A histidine that normally holds the heme iron marks this site on the target, a biliverdin-producing heme oxygenase from Pseudomonadota. The surface around it is mostly helical, and the binder is a nanobody.

Target sequence: MDTTTTSTATLSHSQALKAASHGTHERLDQRIMRAEPFAALANYGRFLQVQWRFHHDIAALYARADLALLLPDLAERQRLREIEQDLADLGLALPAPGAQAPALDPEHCPLAEALGWFYVAEGSNLGAALLFKATAALGLDEQRGARHLAGHPDGRLRHWRGFTGMLDAQPLRPAEQELMAGGARAAFTRVHRHVDELLA

Starting nanobody: EVQVVESGGGLVQPGGSLRLSCAASGFPFTGFALLMGWYRQAPGNQHERVAIISLDGETEYPDSVKGRFTISRDNAKNTGYLQMNSLKSEDTAVYYCAADGGIFASLRYWGQGTQVTVSS

Predicted starting complex, target first:
């Protein structure tokens, strides 16, 4: 149930995450919009470096055996290589990782925390539909510069619902639900820091 | 600034049809809603998602309405539609439109709801 008028006792995990991370999510969106990331190719290049940093931060999650058991297509969901190819199309080097390590131990963090970070990464795939349209005005497409924003072959919505369906089925205790919410807020906050450092 | 306005609710007999509309406006950036969806709530029940449609036109329905309800959207007008056919008394509910926006992640905007009553 995706409405704020729903009884709190009935929220799915994905609905609860959306509610628990709403503030960090909204602040990030507003900050990105102020930077006008699609007004010029140079702006998009800096935004692409933000994308690289975040996907670099979470890269080791995609190799975890416990996550692979929950999501058989886990490795195919990783977009880091596509982002690197998009940077190369624009003649840009990979950025340095952020000055501070993320508040994430991707190899060893609890599964619930990892799922919170994944929620943010997978949700950005759904939002990429808007971004992909915006890149067309810059002369970019799925073969040059906007590869990582292109839709999944199975469809963006089906791909997202596959993730949320898995997430909603997890038998999470309240402490694990809080770890997951903390992970999602931390992921949004981490992207916000990258935005502040790279989009000035 | 962002507005979501539903229309098309009403009273209909079992087996009848209704078409709901959801006009969304004021989205920044591209002007498009990322995702449009319909949700319903009957008295005493939880909210139920009954249809969603993405910017790319991909749709999803729960089994309870699959085959009877069809969501569509006109991106040029930023308007979504829900065609409801073969209506049953159990479809009686307040129907809410939701439109998602935001450039990096979805922000959701709700309409105020429109009543659909299926009664003989």
């Amino acid at each position: 149930m995706d409405t704020t008028t729903t009884s709190t006792a009935t929220l799915s995990h994905s609905q609860a995450l959306k509610a628990a991370s709403h503030g960090t999510h909204e602040r990030l969106d507003q900050r990105i919009m102020r930077a006008e990331p699609f007004a010029a190719l140079a702006n998009y290049g800096r935004f692409l470096q933000v994308q690289w940093r975040f996907h670099h931060d979470i890269a080791a999650l995609y190799a975890r055996a416990d996550l692979a058991l929950l999501l058989p297509d886990l490795a195919e969901r990783q977009r880091l290589r596509e982002i690197e190819q998009d940077l190369a199309d624009l003649g840009l080097a990979l950025p340095a990782p952020g000055a501070q390590a993320p508040a994430l131990d991707p190899e060893h963090c609890p599964l619930a925390e990892a799922l919170g970070w994944f929620y943010v990464a997978e949700g950005s795939n759904l939002g990429a539909a808007l971004l992909f349209k915006a890149t067309a005005a810059l002369g970019l497409d799925e073969q040059r510069g906007a590869r990582h924003l292109a839709g999944h072959p199975d469809g963006r919505l089906r791909h997202w619902r596959g993730f949320t369906g898995m997430l909603d089925a997890q038998p999470l205790r309240p402490a694990e639900q809080e770890l997951m919410a903390g992970g999602a807020r931390a992921a949004f906050t981490r992207v916000h820091r990258h935005v502040d450092e790279l989009l000035a | 600034e962002v507005q979501v306005v539903e229309s098309g609710g009403g009273l209909v007999q079992p087996g009848g049809s209704l078409r709901l509309s959801c006009a969304a406006s004021g989205f920044p950036f591209t002007g498009f809603a990322l995702l449009m969806g319909w949700y319903r709530q009957a008295p005493g029940n939880q909210h139920e998602r009954v249809a969603i449609i993405s910017l790319d036109g991909e749709t999803e329905y729960p089994d309870s309405v699959k085959g009877r309800f069809t969501i569509s959207r006109d991106n040029a007008k930023n308007t979504g539609y829900l065609q409801m056919n073969s209506l049953k008394s159990e479809d009686t509910a307040v129907y809410y439109c939701a439109a998602d926006g935001g450039i990096f992640a979805s922000l959701r905007y709700w309409g105020q709801g429109t009543q659909v009553t299926v009664s003989s």

All structures and binding effects here are computed rather than measured, each outcome reflecting how a structure prediction model rates the interface. Residues are numbered sequentially along each chain, not by an antibody scheme. Each round makes replacements in the parent sequence, the best nanobody so far.

Round 1 tries E58Y. Glu58, in the binder's CDR2 loop, lies against target Gly155 and Leu157 and hydrogen bonds to the backbone of Arg156, Leu157 and Arg158. How does tyrosine compare?

Result: Predicted binding is reduced, so the parent sequence stays. Tyr58 rests on target Leu157 and Arg158 without the hydrogen bonds. A carboxylate probably suits this exposed backbone better than a ring does.

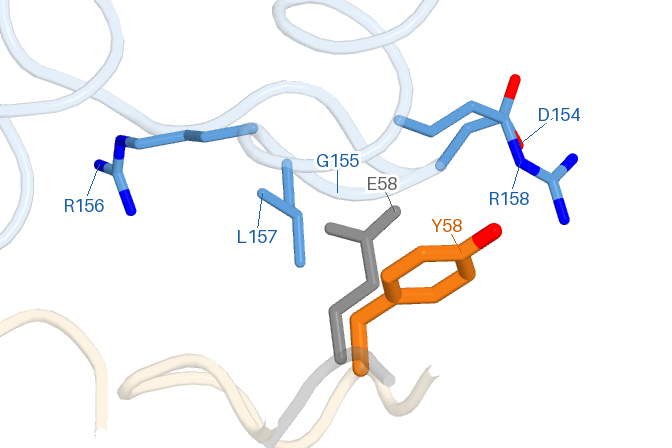
E58Y beside target residues Asp154 to Arg158, with the old side chain gray, the new one orange and the target blue. Dashes in these pictures mark polar contacts in a single prediction; the text goes by what most predictions agree on, which may be fewer bonds.

Round 2 pairs E58Q, at that same glutamate, with R108N in CDR3, where Arg108 sits near the like charge of target Lys18. What does making both binder residues neutral do?

Result: The pair is predicted to weaken binding and is dropped. Asn108 touches target Lys18, Gln58 hydrogen bonds to the target backbone at Asp154 and Leu157, and binder Asp56 loses its salt bridge to target Arg156. The altered CDR2 network may be responsible, though neither replacement is tested alone.

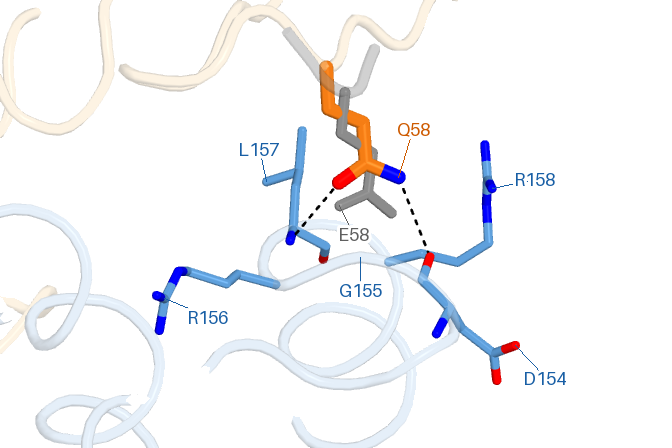
E58Q beside target Asp154, Arg156 and Leu157.

In round 3, the replacement is S106N. Ser106 of CDR3 only grazes target Lys18 and His25. Does a larger polar side chain matter here?

Result: Predicted binding is essentially unchanged, and serine stays. Asn106 meets target His25 and hydrogen bonds to Tyr119, which may only repay the cost of removing water from its amide.

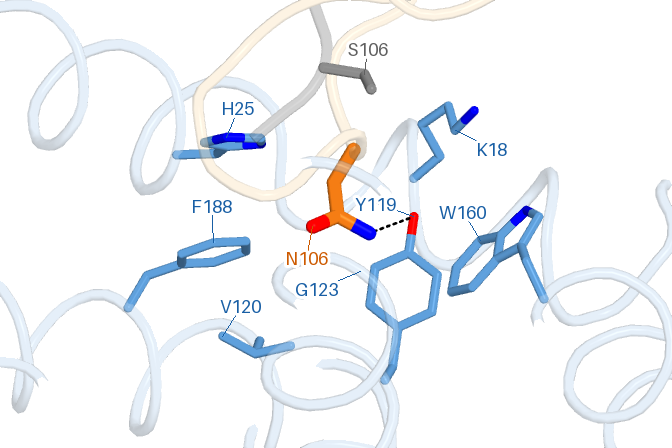
S106N near target Lys18, His25 and Tyr119.

Round 4 turns to CDR1, where Leu34 contacts target Leu126, Gly127 and Leu130. What happens when L34V shortens it?

Result: Predicted binding is improved, and L34V enters the parent sequence. Val34 touches the same target residues, while binder Phe29 gains target Leu130 and binder Pro28 leaves target Met33. The smaller side chain may let the loop settle more comfortably against the helix.

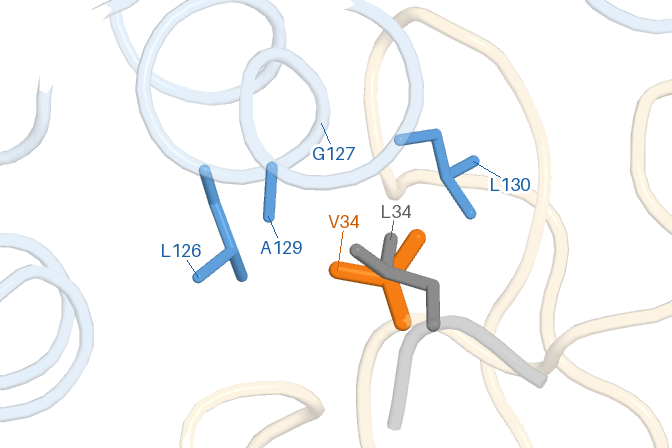
L34V against target Leu126, Gly127 and Leu130.

Round 5 combines A105G and S106G. In the current parent, Ala105 touches target Leu126, while Ser106 hydrogen bonds to target His25 and lies against Tyr119. How does CDR3 fare without these side chains?

Result: The change is predicted to strengthen binding, and both glycines are carried forward. They make little contact themselves, but binder Phe104 gains target Ile32 and a backbone hydrogen bond with Gly127, while leaving Val120 and Phe188. Added flexibility may let the loop seat differently.

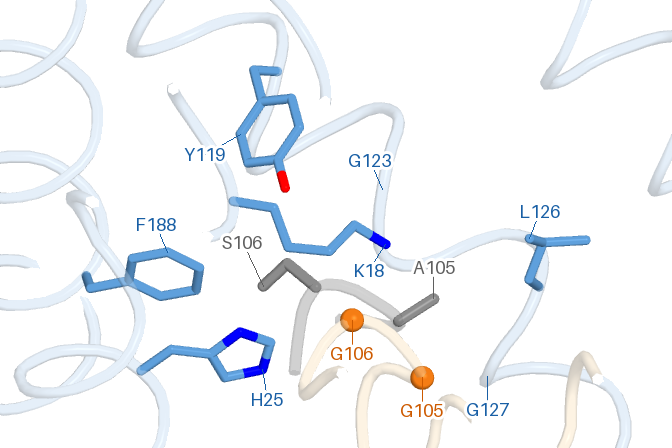
A105G and S106G near target His25, Tyr119, Leu126 and Gly127.

Binder Gly105 now just brushes target Gly127. What if round 6 restores its methyl group with G105A?

Result: Predicted binding is about the same, so the parent keeps glycine. Ala105 touches target Leu126 again, and those shifts in binder Phe104's contacts reverse. With Gly106 present, either small residue seems acceptable at position 105.

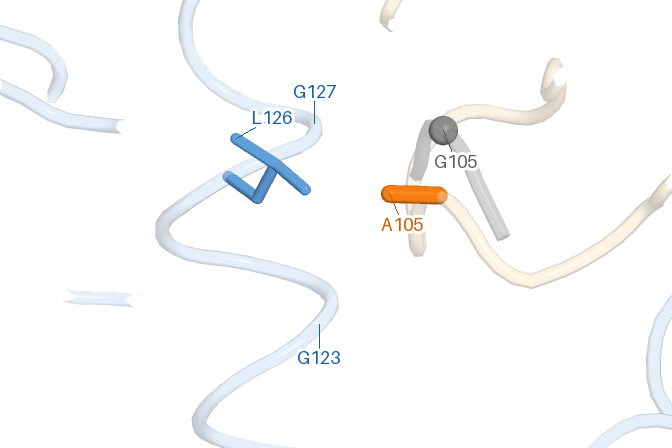
G105A beside target Gly123, Leu126 and Gly127.

Round 7 makes F104G. Binder Phe104 sits among target His25, Leu28, Ile32 and Ser124, its backbone hydrogen bonded to that of Gly127. What follows from removing the ring?

Result: Predicted binding is greatly reduced, and phenylalanine stays. Gly104 offers only a backbone hydrogen bond to target His25. The ring probably anchors the loop by filling a largely nonpolar pocket that glycine leaves empty.

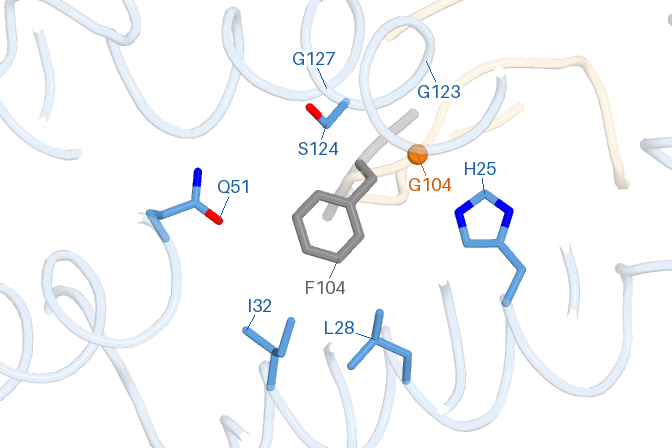
F104G among target His25, Leu28, Ile32 and Ser124.

Round 8 joins F29Y with L107D. Binder Phe29 contacts target Met33, Phe38, Leu130 and Leu131, and binder Leu107 lies along target His22, His25, Glu26 and Asp29. How do more polar residues do in these places?

Result: Together they are predicted to weaken binding, and neither is kept. Tyr29 holds on to target Met33 alone. Asp107 hydrogen bonds to target His22 but brings its negative charge near Glu26. Both repulsion and lost packing could contribute.

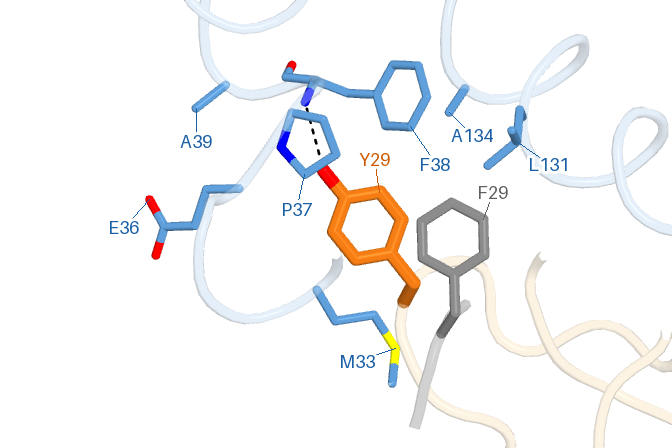
F29Y near target Met33, Phe38 and Leu131.

In round 9, F29Y comes with I52F, at a CDR2 isoleucine that touches target Leu157 and Arg161. What does this pairing do?

Result: Predicted binding is roughly unchanged, as is the parent sequence. Tyr29 contacts target Met33 and Phe38 and hydrogen bonds to the latter's backbone, while Phe52 scarcely meets target Leu157 and Arg161. Tyrosine can apparently be tolerated, which casts suspicion on L107D in round 8 without isolating it.

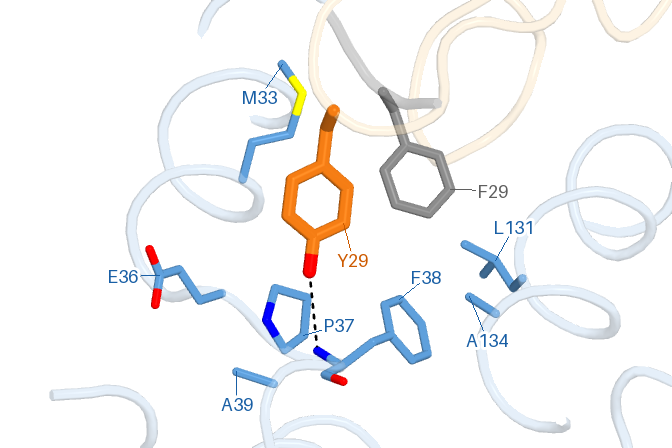
F29Y with target Met33, Pro37 and Phe38.

Round 10 introduces I103R and Y109V in CDR3. Ile103 nestles against target Asp29, Ile32, Met33 and Leu131, with its backbone hydrogen bonded to Asp29, and Tyr109 hydrogen bonds to target Glu26. How do arginine and valine compare?

Result: Predicted binding is sharply reduced, and the pair is discarded. Arg103 keeps the backbone bond but loses target Ile32, Val109 makes no lasting contact, and binder Phe29 loses much of its packing. A charge in a greasy patch and the missing tyrosine bond are both plausible causes.

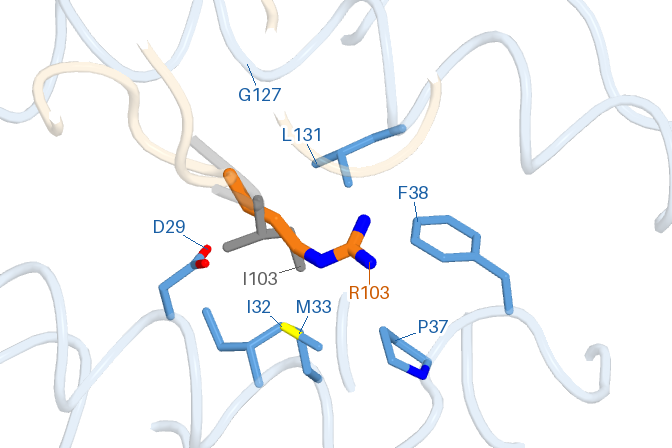
I103R among target Asp29, Ile32, Met33 and Leu131.

Round 11 tries L35V with F104P. Binder Leu35 lightly touches target Leu126 and Leu157, while Phe104 occupies its pocket by target His25, Leu28, Ile32 and Ser124. What is the effect of smaller nonpolar residues?

Result: They are predicted to weaken binding severely and are not retained. The nanobody cannot be placed reliably on the target, so there are no new contacts to interpret. Given round 7, losing the aromatic ring is a likely cause, and proline may also distort the loop.

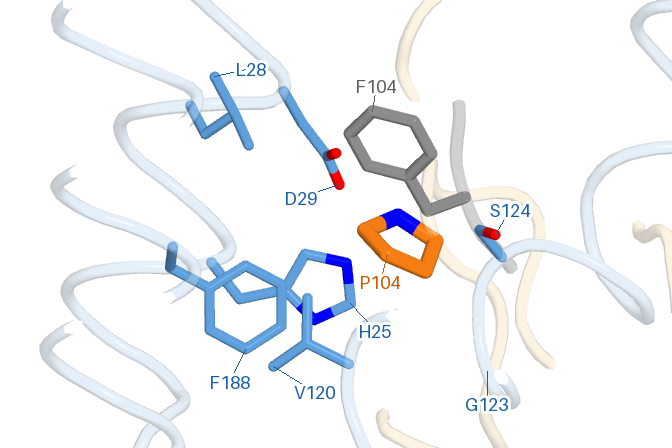
F104P with target His25, Leu28, Ser124 and Phe188.

Round 12 adds bulk through V34W and G102N. Binder Val34 rests on target Leu130, and binder Gly102 skims target Asp29 and Leu130. How does the interface respond?

Result: Predicted binding is much reduced, and the parent stands. Trp34 reaches target Leu126 and Leu130, and Asn102 makes only faint contact. The nanobody shifts, and its Asp100 loses a salt bridge to target Lys18. Crowding by either new side chain could explain the movement.

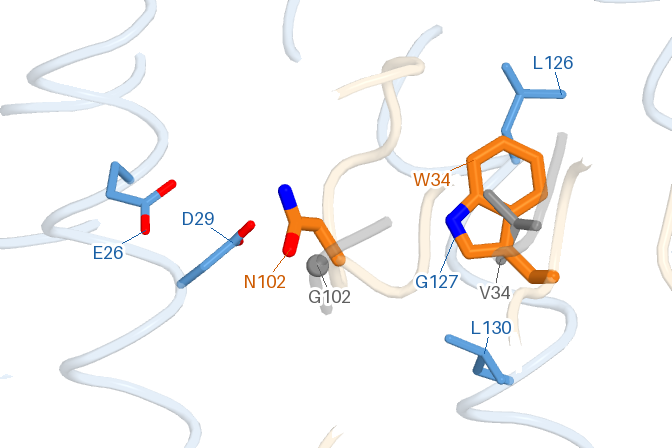
V34W and G102N near target Asp29, Leu126, Gly127 and Leu130.

Round 13 couples D56E with G106S. Binder Asp56 forms a salt bridge with target Arg156, and binder Gly106 hardly reaches target Lys18 and His25. Do slightly longer residues make a difference?

Result: Predicted binding is about level, and neither is adopted. Glu56 preserves the salt bridge, and Ser106 hydrogen bonds to target Tyr119. Either acid seems to serve. Taken with round 6, this also suggests that neither glycine alone is indispensable.

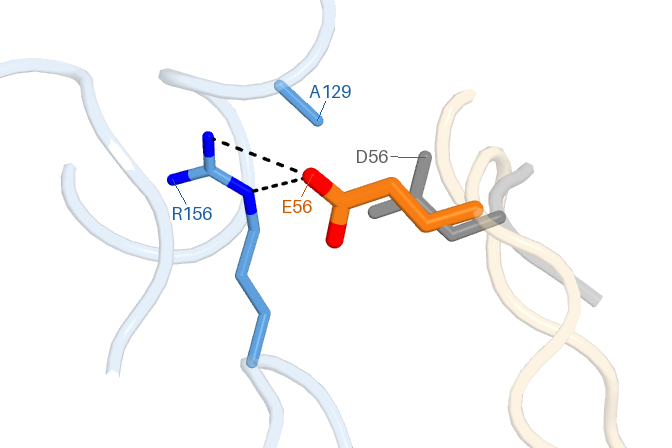
D56E beside target Ala129 and Arg156.

In round 14, I52L moves the branch point of the binder side chain lying against target Leu157 and Arg161. Does its shape matter?

Result: Predicted binding is effectively unchanged, so isoleucine remains. Leu52 meets the same target residues, suggesting a forgiving contact.

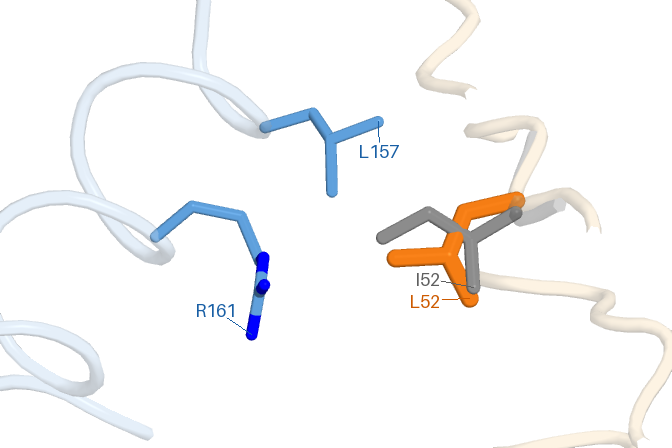
I52L against target Leu157 and Arg161.

Round 15 makes F29V and T30L in CDR1. Phe29 spans target Met33, Phe38, Leu130 and Leu131, while Thr30 touches target Leu130. What comes of shrinking one and making its neighbor greasier?

Result: Predicted binding is improved, and both join the parent sequence. Val29 contacts target Asp29, Met33 and Leu130, and Leu30 covers target Met33 and Leu130. Binder Phe104 trades target Ile32 for Val120 and Phe188, and its backbone bond moves from Gly127 to His25. Sharing the nonpolar patch between aliphatic side chains may give a better fit, though the credit belongs to the pair.

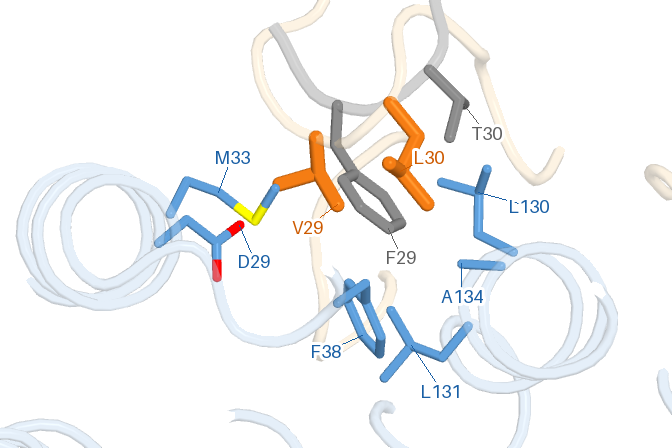
F29V and T30L near target Asp29, Met33, Phe38 and Leu130.

The best design in the series carries F29V, T30L, L34V, A105G and S106G. Its interface is modelled with confidence, and its predicted binding is far better than that of the start.

Final nanobody: EVQVVESGGGLVQPGGSLRLSCAASGFPVLGFAVLMGWYRQAPGNQHERVAIISLDGETEYPDSVKGRFTISRDNAKNTGYLQMNSLKSEDTAVYYCAADGGIFGGLRYWGQGTQVTVSS

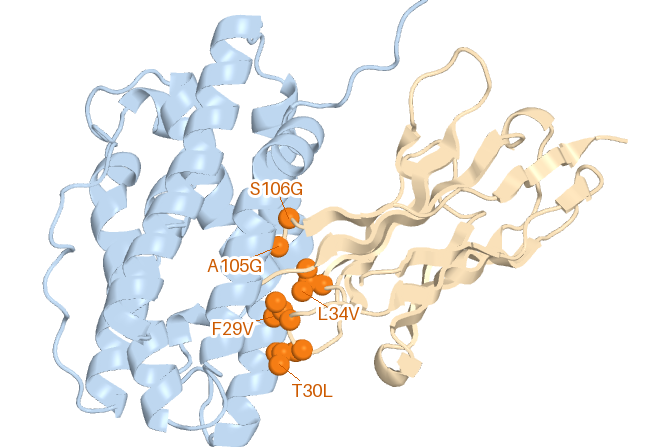
The final complex, with the target pale blue, the binder pale orange and side chains that differ from the start as orange spheres.

For this target, the predictions favor an aromatic anchor at binder position 104, in the pocket by target His25 and Leu28, followed by small residues at 105 and 106. In CDR1 they favor modest aliphatic side chains at 29, 30 and 34, over the patch formed by target Met33, Leu126 and Leu130. In CDR2 they favor Glu58 against the target backbone around Leu157 and an acid at 56 facing target Arg156, while position 52 accepts different nonpolar residues.

Above all, the predictions argue against removing the binder's Phe104 ring. On the less certain evidence of paired replacements, they also favor keeping binder Ile103, Leu107 and Tyr109, and avoiding a charge at 103, an acid near target Glu26, or added bulk at binder positions 34 and 102.